Interviewer: The target is the bacterial nitrogen regulatory protein P-II: MNEIKLHPLKKLEIILQGEHREFATDLLDRAGVKGYTIIGNLSGKGAHGMYEGHLMFNEDDVLIMIIAAVPPSLFDSLLEGFLPFFEAHSGVILVSDIQVGRLVKFMG

The starting antibody Fv, numbered sequentially along each chain, is: VH: QVQLQQSGAELAKPGASVNLSCKASGYTFTNVFMHWVKQRPGQGLEWIGYIYTKYGLISYNQQFKDKATLTADKSSSTAYMQLSRLTYEDSSVYYCARREIPLIGNEQLMEVWGTGTTVTVSS VL: DVLMTQIPLSLPVSLGDQASISCRSSQNLRLTESLVRLEWYLQKPGQSPKLLIYKASNRASGVPDRFSGSGSGTDFTLKISRVEAEDLGVYYCFQRGYAPYTFGSGTKLEIK

Backbone model:
């Protein structure tokens, strides 16, 4: 009998320009985040106008979203890294409390 | 052990520019915030800005945005601050300070300050 | 800009006394239940500042346990349970919750 447990985690949705991808993934990796998903080529609207994705050879100019489910114990460390970045650059971190049914992947 | 060696005292005339350096020795220069702080003689501390050394990400106090220019050279493990169009009010001690992001396994915040560079602006 | 108000500006003590320094922020510095962006520094005469307390209450490496910090929102306190000669100098609170980051005006701890 397979047992599935739901475990409380923080879901991060990190929206930033693609040129800053390596900063963000480096921070997630160094903090011990075990996995994340990157969604590229985003379009949207911010306070200062519309953002549009481009299917061009230079993906650095488009918005991306990085999605990660992290243990609550990592959250403050990730904020310490991302908050100064967002003071200097466009973007946002959306934070949700979630439960996840595949905890083995996130527990390492 | 991490140390920050700051450049020597500067004597400059109004209108000139100076370039202050802050060289890290010991551990890694990358993946840190290098902050700069001003202290006028006999007065308190004023935050100028930082540079995140690996990616060159910079944040300025708006009061210093047209005064200070922050750069970093990874090959020499040195952060720089250029002060331009100097006035008498720029006469101060300037500190650099290294701050790590407190990540997993780091129970204590690691922060190191340089010894400061005195800049004197006089005619 | 976030205003950081320190009280007192000067604190004369005898060695062995308890000392208490207050810092009030014009903005709430609590970002999460565990993350408060308030720090305390000591600057001894002729020296650069040295971090004492981070996250309002956590002692930095090498800081004696006679130093303690408290507070969680806008009102913060640094206490020294038994002042020693090496504790003399100027104490600053510092906020990193809102750019530009700002220091308090300082509290000079000195011998009576």
């Amino acid at each position: 009998m397979n047992e599935i447990k739901l475990h409380p985690l923080k879901k991060l949705e990190i929206i930033l320009q693609g040129e800053h991808r390596e900063f963000a993934t480096d921070l997630l990796d160094r903090a011990g985040v075990k996995g994340y998903t990157i969604i590229g080529n985003l379009s949207g609207k911010g306070a200062h106008g519309m953002y549009e994705g481009h299917l061009m050879f230079n993906e650095d100019d488009v918005l991306i979203m990085i999605i990660a489910a992290v243990p609550p114990s990592l959250f403050d460390s990730l904020l310490e890294g991302f908050l100064p970045f967002f003071e200097a650059h466009s973007g946002v971190i959306l934070v949700s409390d979630i439960q996840v049914g595949r905890l083995v992947k996130f527990m390492g | 052990q991490v140390q920050l060696q700051q450049s020597g005292a500067e004597l400059a005339k109004p209108g000139a520019s100076v370039n202050l350096s802050c060289k890290a020795s010991g551990y890694t220069f990358t993946n840190v915030f290098m902050h700069w702080v001003k202290q006028r003689p006999g007065q308190g501390l004023e935050w100028i800005g930082y540079i995140y050394t690996k990616y060159g990400l910079i944040s300025y106090n708006q009061q210093f945005k047209d005064k200070a220019t922050l750069t970093a050279d990874k090959s020499s493990s040195t952060a720089y601050m250029q002060l331009s169009r100097l006035t008498y009010e720029d006469s101060s001690v300037y500190y650099c300070a290294r701050r790590e992001i407190p990540l997993i396994g780091n129970e204590q915040l690691m922060e190191v300050w340089g010894t400061g560079t005195t800049v004197t602006v006089s005619s | 800009d976030v205003l950081m108000t320190q009280i007192p500006l000067s604190l004369p003590v005898s060695l062995g006394d308890q000392a208490s320094i207050s810092c009030r922020s014009s903005q709430n510095l609590r970002l999460t239940e565990s993350l408060v962006r308030l720090e305390w520094y000591l600057q001894k005469p002729g020296q650069s500042p040295k971090l004492l307390i981070y996250k309002a209450s956590n002692r930095a490496s090498g800081v004696p346990d006679r130093f303690s910090g408290s507070g969680s929102g806008t009102d913060f306190t640094l206490k020294i349970s038994r002042v020693e000669a090496e504790d003399l100098g100027v104490y600053y609170c510092f906020q990193r919750g809102y750019a530009p980051y700002t220091f308090g005006s300082g509290t000079k701890l000195e011998i009576k």

Designer: All structures and binding effects here come from computer prediction, not laboratory measurement.

Interviewer: The first candidate is heavy-chain L57F, in CDR-H2, where leucine touches the target's Phe23, Phe85 and His89. What happens?

Designer: It is predicted to strengthen binding and becomes the baseline. Phenylalanine keeps those partners and adds Ala88, probably because a broad ring suits this aromatic patch.

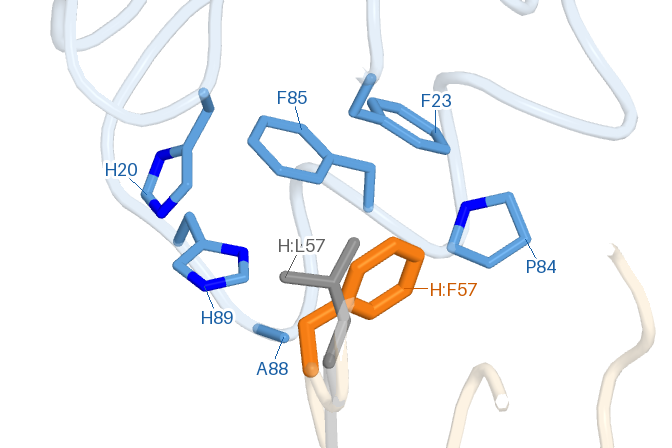
Heavy-chain L57F near Phe23, Phe85 and His89, with the old side chain gray, the new one orange and target residues blue. The close-ups each come from a single predicted structure, whose polar contacts are dashed; the text follows the consensus of the predictions, so the two can differ.

Interviewer: What about heavy-chain I104L, in CDR-H3? The isoleucine rests against the target's Ser73 and Leu74.

Designer: That is predicted to be harmless but no improvement, so the baseline stays. Leucine only grazes Arg30 and Ala31, suggesting the old contacts contribute little.

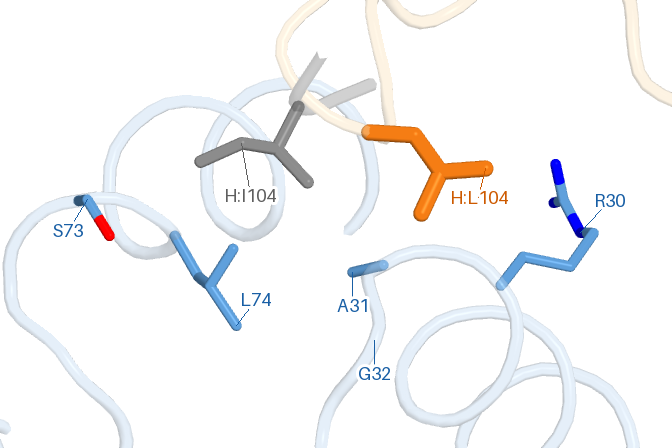
Heavy-chain I104L with the target's Arg30, Ala31, Ser73 and Leu74.

Interviewer: Next is heavy-chain F33L/P102L with light-chain R96L. On the target, Phe33 touches Pro84, Pro102 meets Ser77 and Glu80, and Arg96 salt-bridges Glu80.

Designer: The calculation favors this set, and it is carried forward. Leu33 keeps Pro84 and Leu96 loses contact, while Leu102 reaches Leu27, Arg30, Ala31 and Ser77. That largely nonpolar packing may outweigh the lost salt bridge, though no change is isolated.

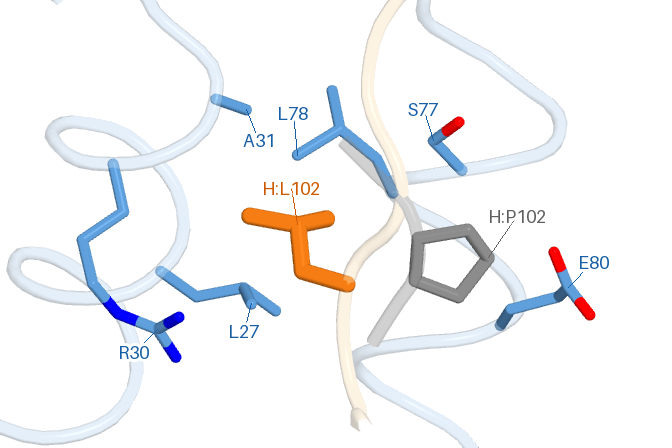
Heavy-chain P102L among the target's Leu27, Arg30, Ala31 and Ser77.

Interviewer: And heavy-chain L33V/Y50L/S59W? Leu33 and Tyr50 touch the target's Pro84, Tyr50 hydrogen-bonds to Glu87, and Ser59 brushes that glutamate.

Designer: Together they are expected to reduce affinity. Trp59 covers Glu87 and Ala88, but Val33 loses contact, and both Tyr50's and light-chain Tyr101's hydrogen bonds to Glu87 disappear. Added bulk apparently cannot replace those interactions.

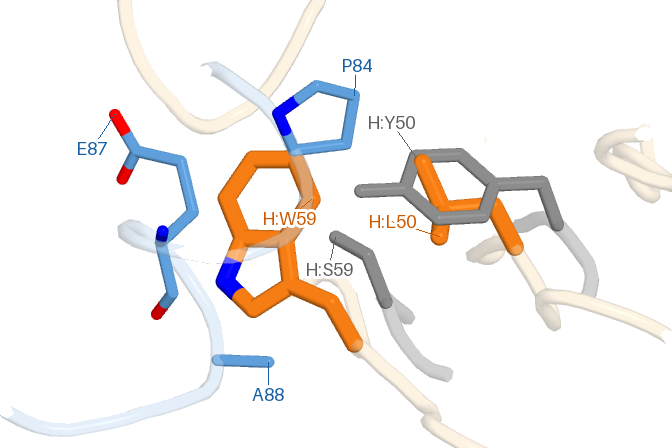
Heavy-chain Y50L/S59W beside the target's Pro84, Glu87 and Ala88.

Interviewer: Consider heavy-chain N31Y/L102F with light-chain L35R. Asn31 hydrogen-bonds to the target's Arg30, Leu102 sits by Leu27, and Leu35 spans Asp76, Leu79 and Glu80.

Designer: This is predicted to be harmful. Tyr31 bonds to Asp26, but heavy-chain Lys54 loses its salt bridge there. Phe102 finds no new partners, and Arg35 lets go of Glu80. The disrupted acid contacts may be the cost.

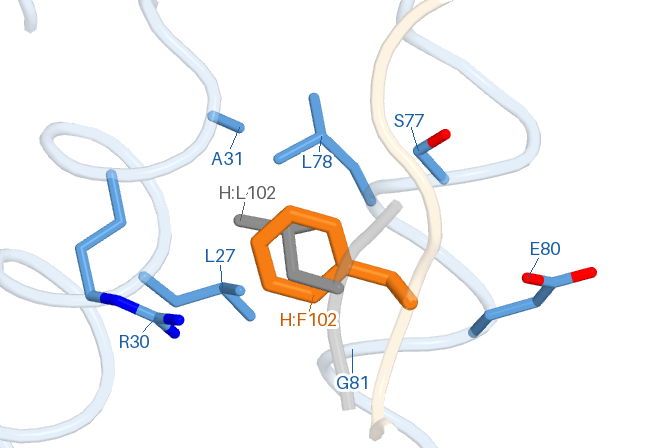
Heavy-chain L102F near the target's Leu27, Arg30, Ala31 and Ser77.

Interviewer: How does heavy-chain I101F fare? That CDR-H3 isoleucine lies against the target's Gly81.

Designer: It is predicted to weaken binding. The ring adds Phe23, Leu27 and Pro84, while heavy-chain Asn31 loses its packing against Arg30. The contacts don't clearly explain this; crowding is one possibility.

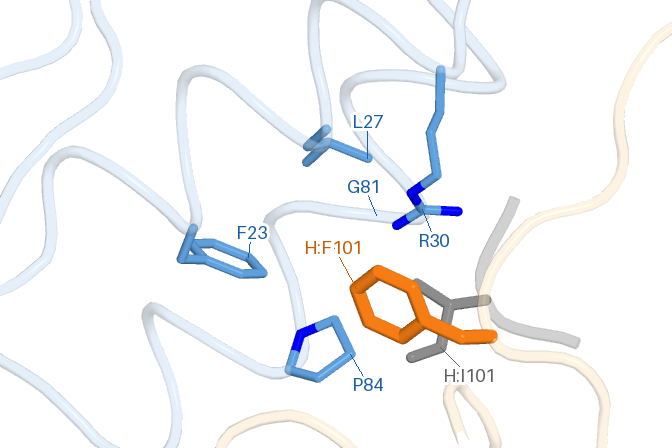
Heavy-chain I101F among the target's Phe23, Leu27, Gly81 and Pro84.

Interviewer: Then comes heavy-chain Y50F/S59R/L102Q. Tyr50 holds the target's Pro84 and Glu87, Ser59 skims Glu87, and Leu102 contacts Leu27, Arg30, Ala31 and Ser77.

Designer: The combination is predicted to be tolerated, without displacing the baseline. Phe50 and light-chain Tyr101 release Glu87, but Arg59 forms a salt bridge with it. Gln102 keeps Leu27 and hydrogen-bonds to Arg30 and Ser77. Gains and losses seem to cancel.

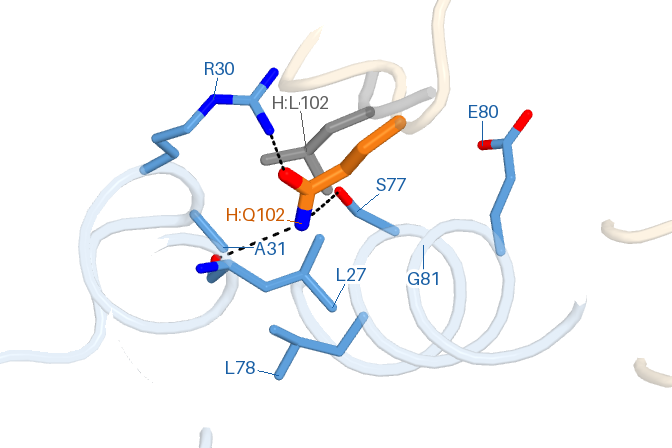
Heavy-chain L102Q with the target's Leu27, Arg30 and Ser77.

Interviewer: What of heavy-chain I58Y/I101F with light-chain T32I? Ile58 grazes the target's Ala88, Ile101 touches Gly81, and Thr32 hydrogen-bonds to Asp76.

Designer: They are predicted to be severely damaging. Tyr58 stays peripheral, Phe101 again reaches Phe23 and Leu27, and Ile32 trades the hydrogen bond for contact with Phe75 and Leu79. Losing that bond may compound the penalty I101F shows alone.

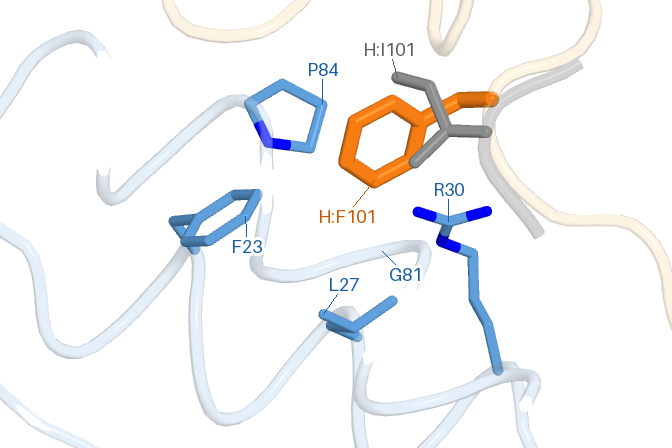
Heavy-chain I101F near the target's Phe23, Leu27 and Gly81.

Interviewer: Take heavy-chain Y50S/S59R with light-chain A99W. Tyr50 engages the target's Pro84 and Glu87, while Ser59 and Ala99 hardly reach Glu87.

Designer: The calculation disfavors it. Arg59 bonds to Glu87's backbone and Trp99 leans on that residue, but Ser50 has no lasting contact. Serine is probably too short to cover Pro84.

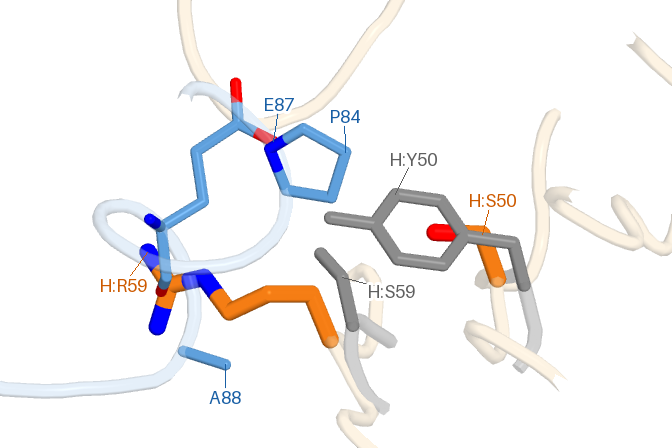
Heavy-chain Y50S/S59R by the target's Pro84, Glu87 and Ala88.

Interviewer: And heavy-chain Y50R with light-chain L35H/R37H? Besides Tyr50's hold on the target's Pro84 and Glu87, this involves Leu35, spanning Asp76, Leu79 and Glu80, and Arg37, which salt-bridges Glu80.

Designer: That is expected to reduce affinity sharply. Arg50 pairs with Glu87 and His35 hydrogen-bonds to Glu80, but Glu80 loses its salt bridges from light-chain Arg37 and Lys55, and Thr32 releases Asp76. Shorter, mostly uncharged histidine is likely a poor substitute for arginine here.

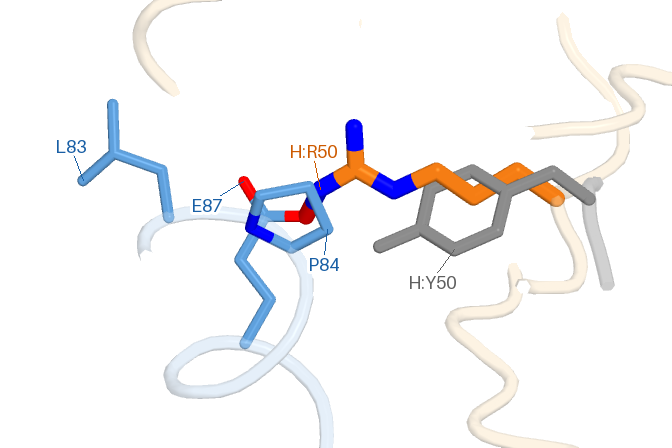
Heavy-chain Y50R with the target's Leu83, Pro84 and Glu87.

Interviewer: Now heavy-chain I104L/G105P with light-chain A99L. Ile104 currently touches the target's Ala31, Gly105 has no stable partner, and Ala99 brushes Glu87.

Designer: This is predicted to be advantageous and becomes the baseline. Leu104 keeps Ala31, Pro105 meets Leu74, and Leu99 settles against Glu87. Proline may also stiffen CDR-H3. Since I104L alone looked neutral earlier, the other changes plausibly matter more.

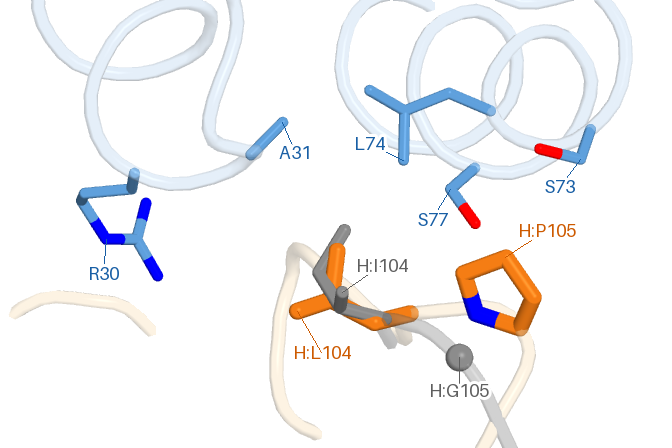
Heavy-chain I104L/G105P near the target's Ala31 and Leu74.

Interviewer: What follows from heavy-chain Y55N/P105A with light-chain Y101T? Tyr55 contacts the target's Glu22, Phe23 and Asp26, Pro105 touches Leu74, and Tyr101 hydrogen-bonds to Glu87.

Designer: Binding is predicted to weaken. Asn55 only skims Phe23, Ala105 leaves Leu74, and Thr101 loses contact. The smaller side chains presumably cannot span the gaps.

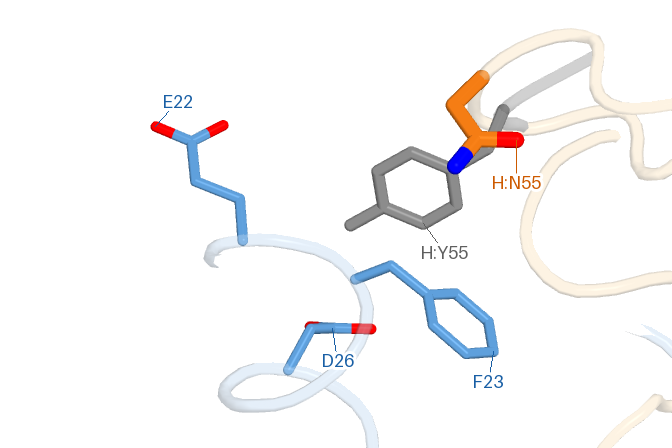
Heavy-chain Y55N beside the target's Glu22, Phe23 and Asp26.

Interviewer: Next, heavy-chain L33Y with light-chain L31V/L35Y. Leu33 touches the target's Pro84, Leu31 touches Leu83, and Leu35 spans Asp76, Leu79 and Glu80.

Designer: These are disfavored by the calculation. The new tyrosines merely keep the same partners, and Val31 retreats from Leu83. Heavy-chain Tyr50 and Tyr55 lose hydrogen bonds to Glu87 and Asp26, perhaps because the larger rings shift the fit.

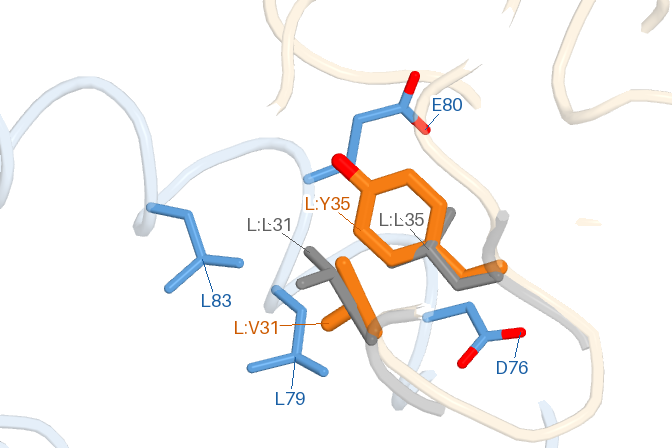
Light-chain L31V/L35Y with the target's Asp76, Leu79, Glu80 and Leu83.

Interviewer: What about light-chain S34T? This CDR-L1 serine hydrogen-bonds to the target's Asp76.

Designer: Predicted binding is about the same, so serine stays. Threonine preserves the bond, suggesting the hydroxyl is what counts.

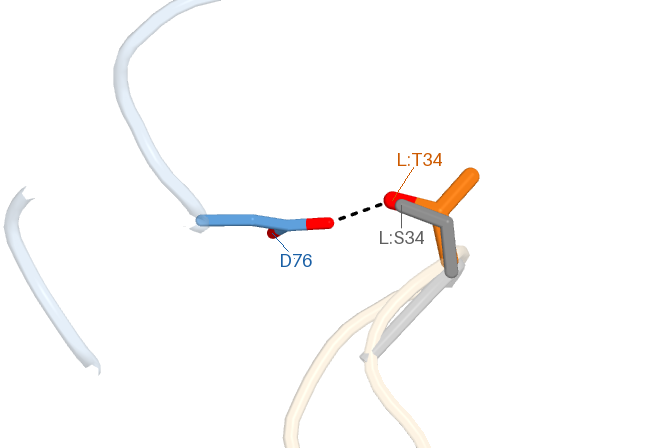
Light-chain S34T beside the target's Asp76.

Interviewer: And heavy-chain F57L/L102N with light-chain L31V? Phe57 meets the target's Phe23, Phe85 and His89, Leu102 contacts Leu27, Arg30, Ala31 and Ser77, and Leu31 touches Leu83.

Designer: That is predicted to be damaging. Leu57 gains Pro84 and Ala88 but loses His89, Asn102 only brushes Ser77, and Val31 leaves Leu83. Lost reach is the likely cause, and the reversal at 57 fits the first candidate's result.

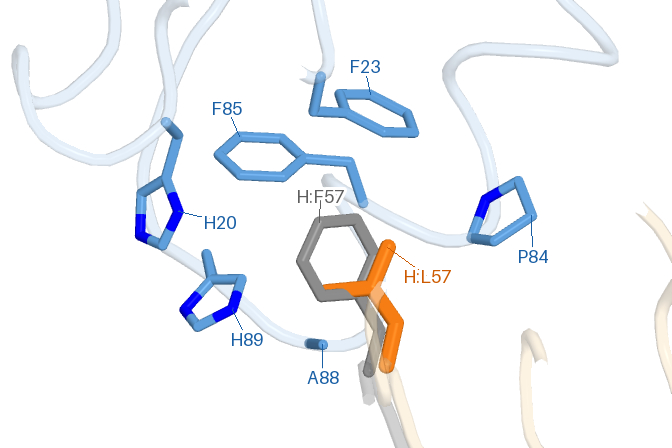
Heavy-chain F57L near the target's Phe23, Pro84, Phe85, Ala88 and His89.

Interviewer: Which design comes out best overall?

Designer: The one with heavy-chain F33L/L57F/P102L/I104L/G105P and light-chain R96L/A99L, predicted to bind far better than the start: VH: QVQLQQSGAELAKPGASVNLSCKASGYTFTNVLMHWVKQRPGQGLEWIGYIYTKYGFISYNQQFKDKATLTADKSSSTAYMQLSRLTYEDSSVYYCARREILLLPNEQLMEVWGTGTTVTVSS VL: DVLMTQIPLSLPVSLGDQASISCRSSQNLRLTESLVRLEWYLQKPGQSPKLLIYKASNRASGVPDRFSGSGSGTDFTLKISRVEAEDLGVYYCFQLGYLPYTFGSGTKLEIK

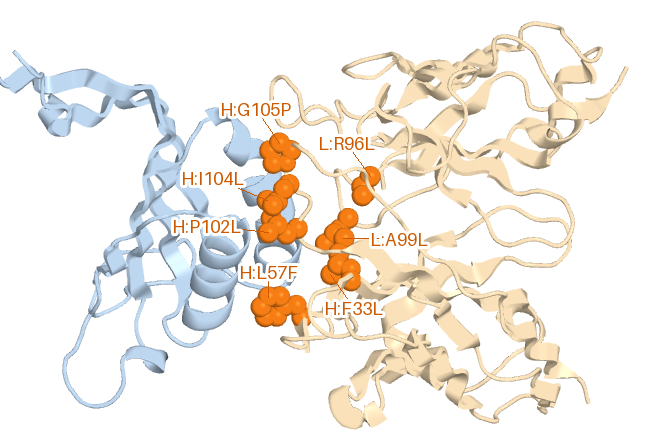
The final complex, with the target pale blue, the binder pale orange and changed side chains as orange spheres.

Interviewer: So what does this target want from a binder?

Designer: The predictions favor nonpolar packing along its helices, with polar partners for its acids. In the heavy chain, that means phenylalanine at 57 against Phe23 and Phe85, and a ring at 50 over Pro84. Position 102 suits leucine, or possibly glutamine, reaching Leu27, with Pro105 against Leu74. Lys54 and Tyr55 serve Asp26.

In the light chain, they favor hydroxyls at 32 and 34 for Asp76, positive charges at 37 and 55 for Glu80, leucines at 31 and 35 for Leu83 and Leu79, and Leu99 and Tyr101 by Glu87.

They disfavor phenylalanine at heavy-chain 101, shortening side chains that just reach the target, and stripping the acids of partners without compensation. Most of these preferences come from combined changes, so individual contributions remain uncertain.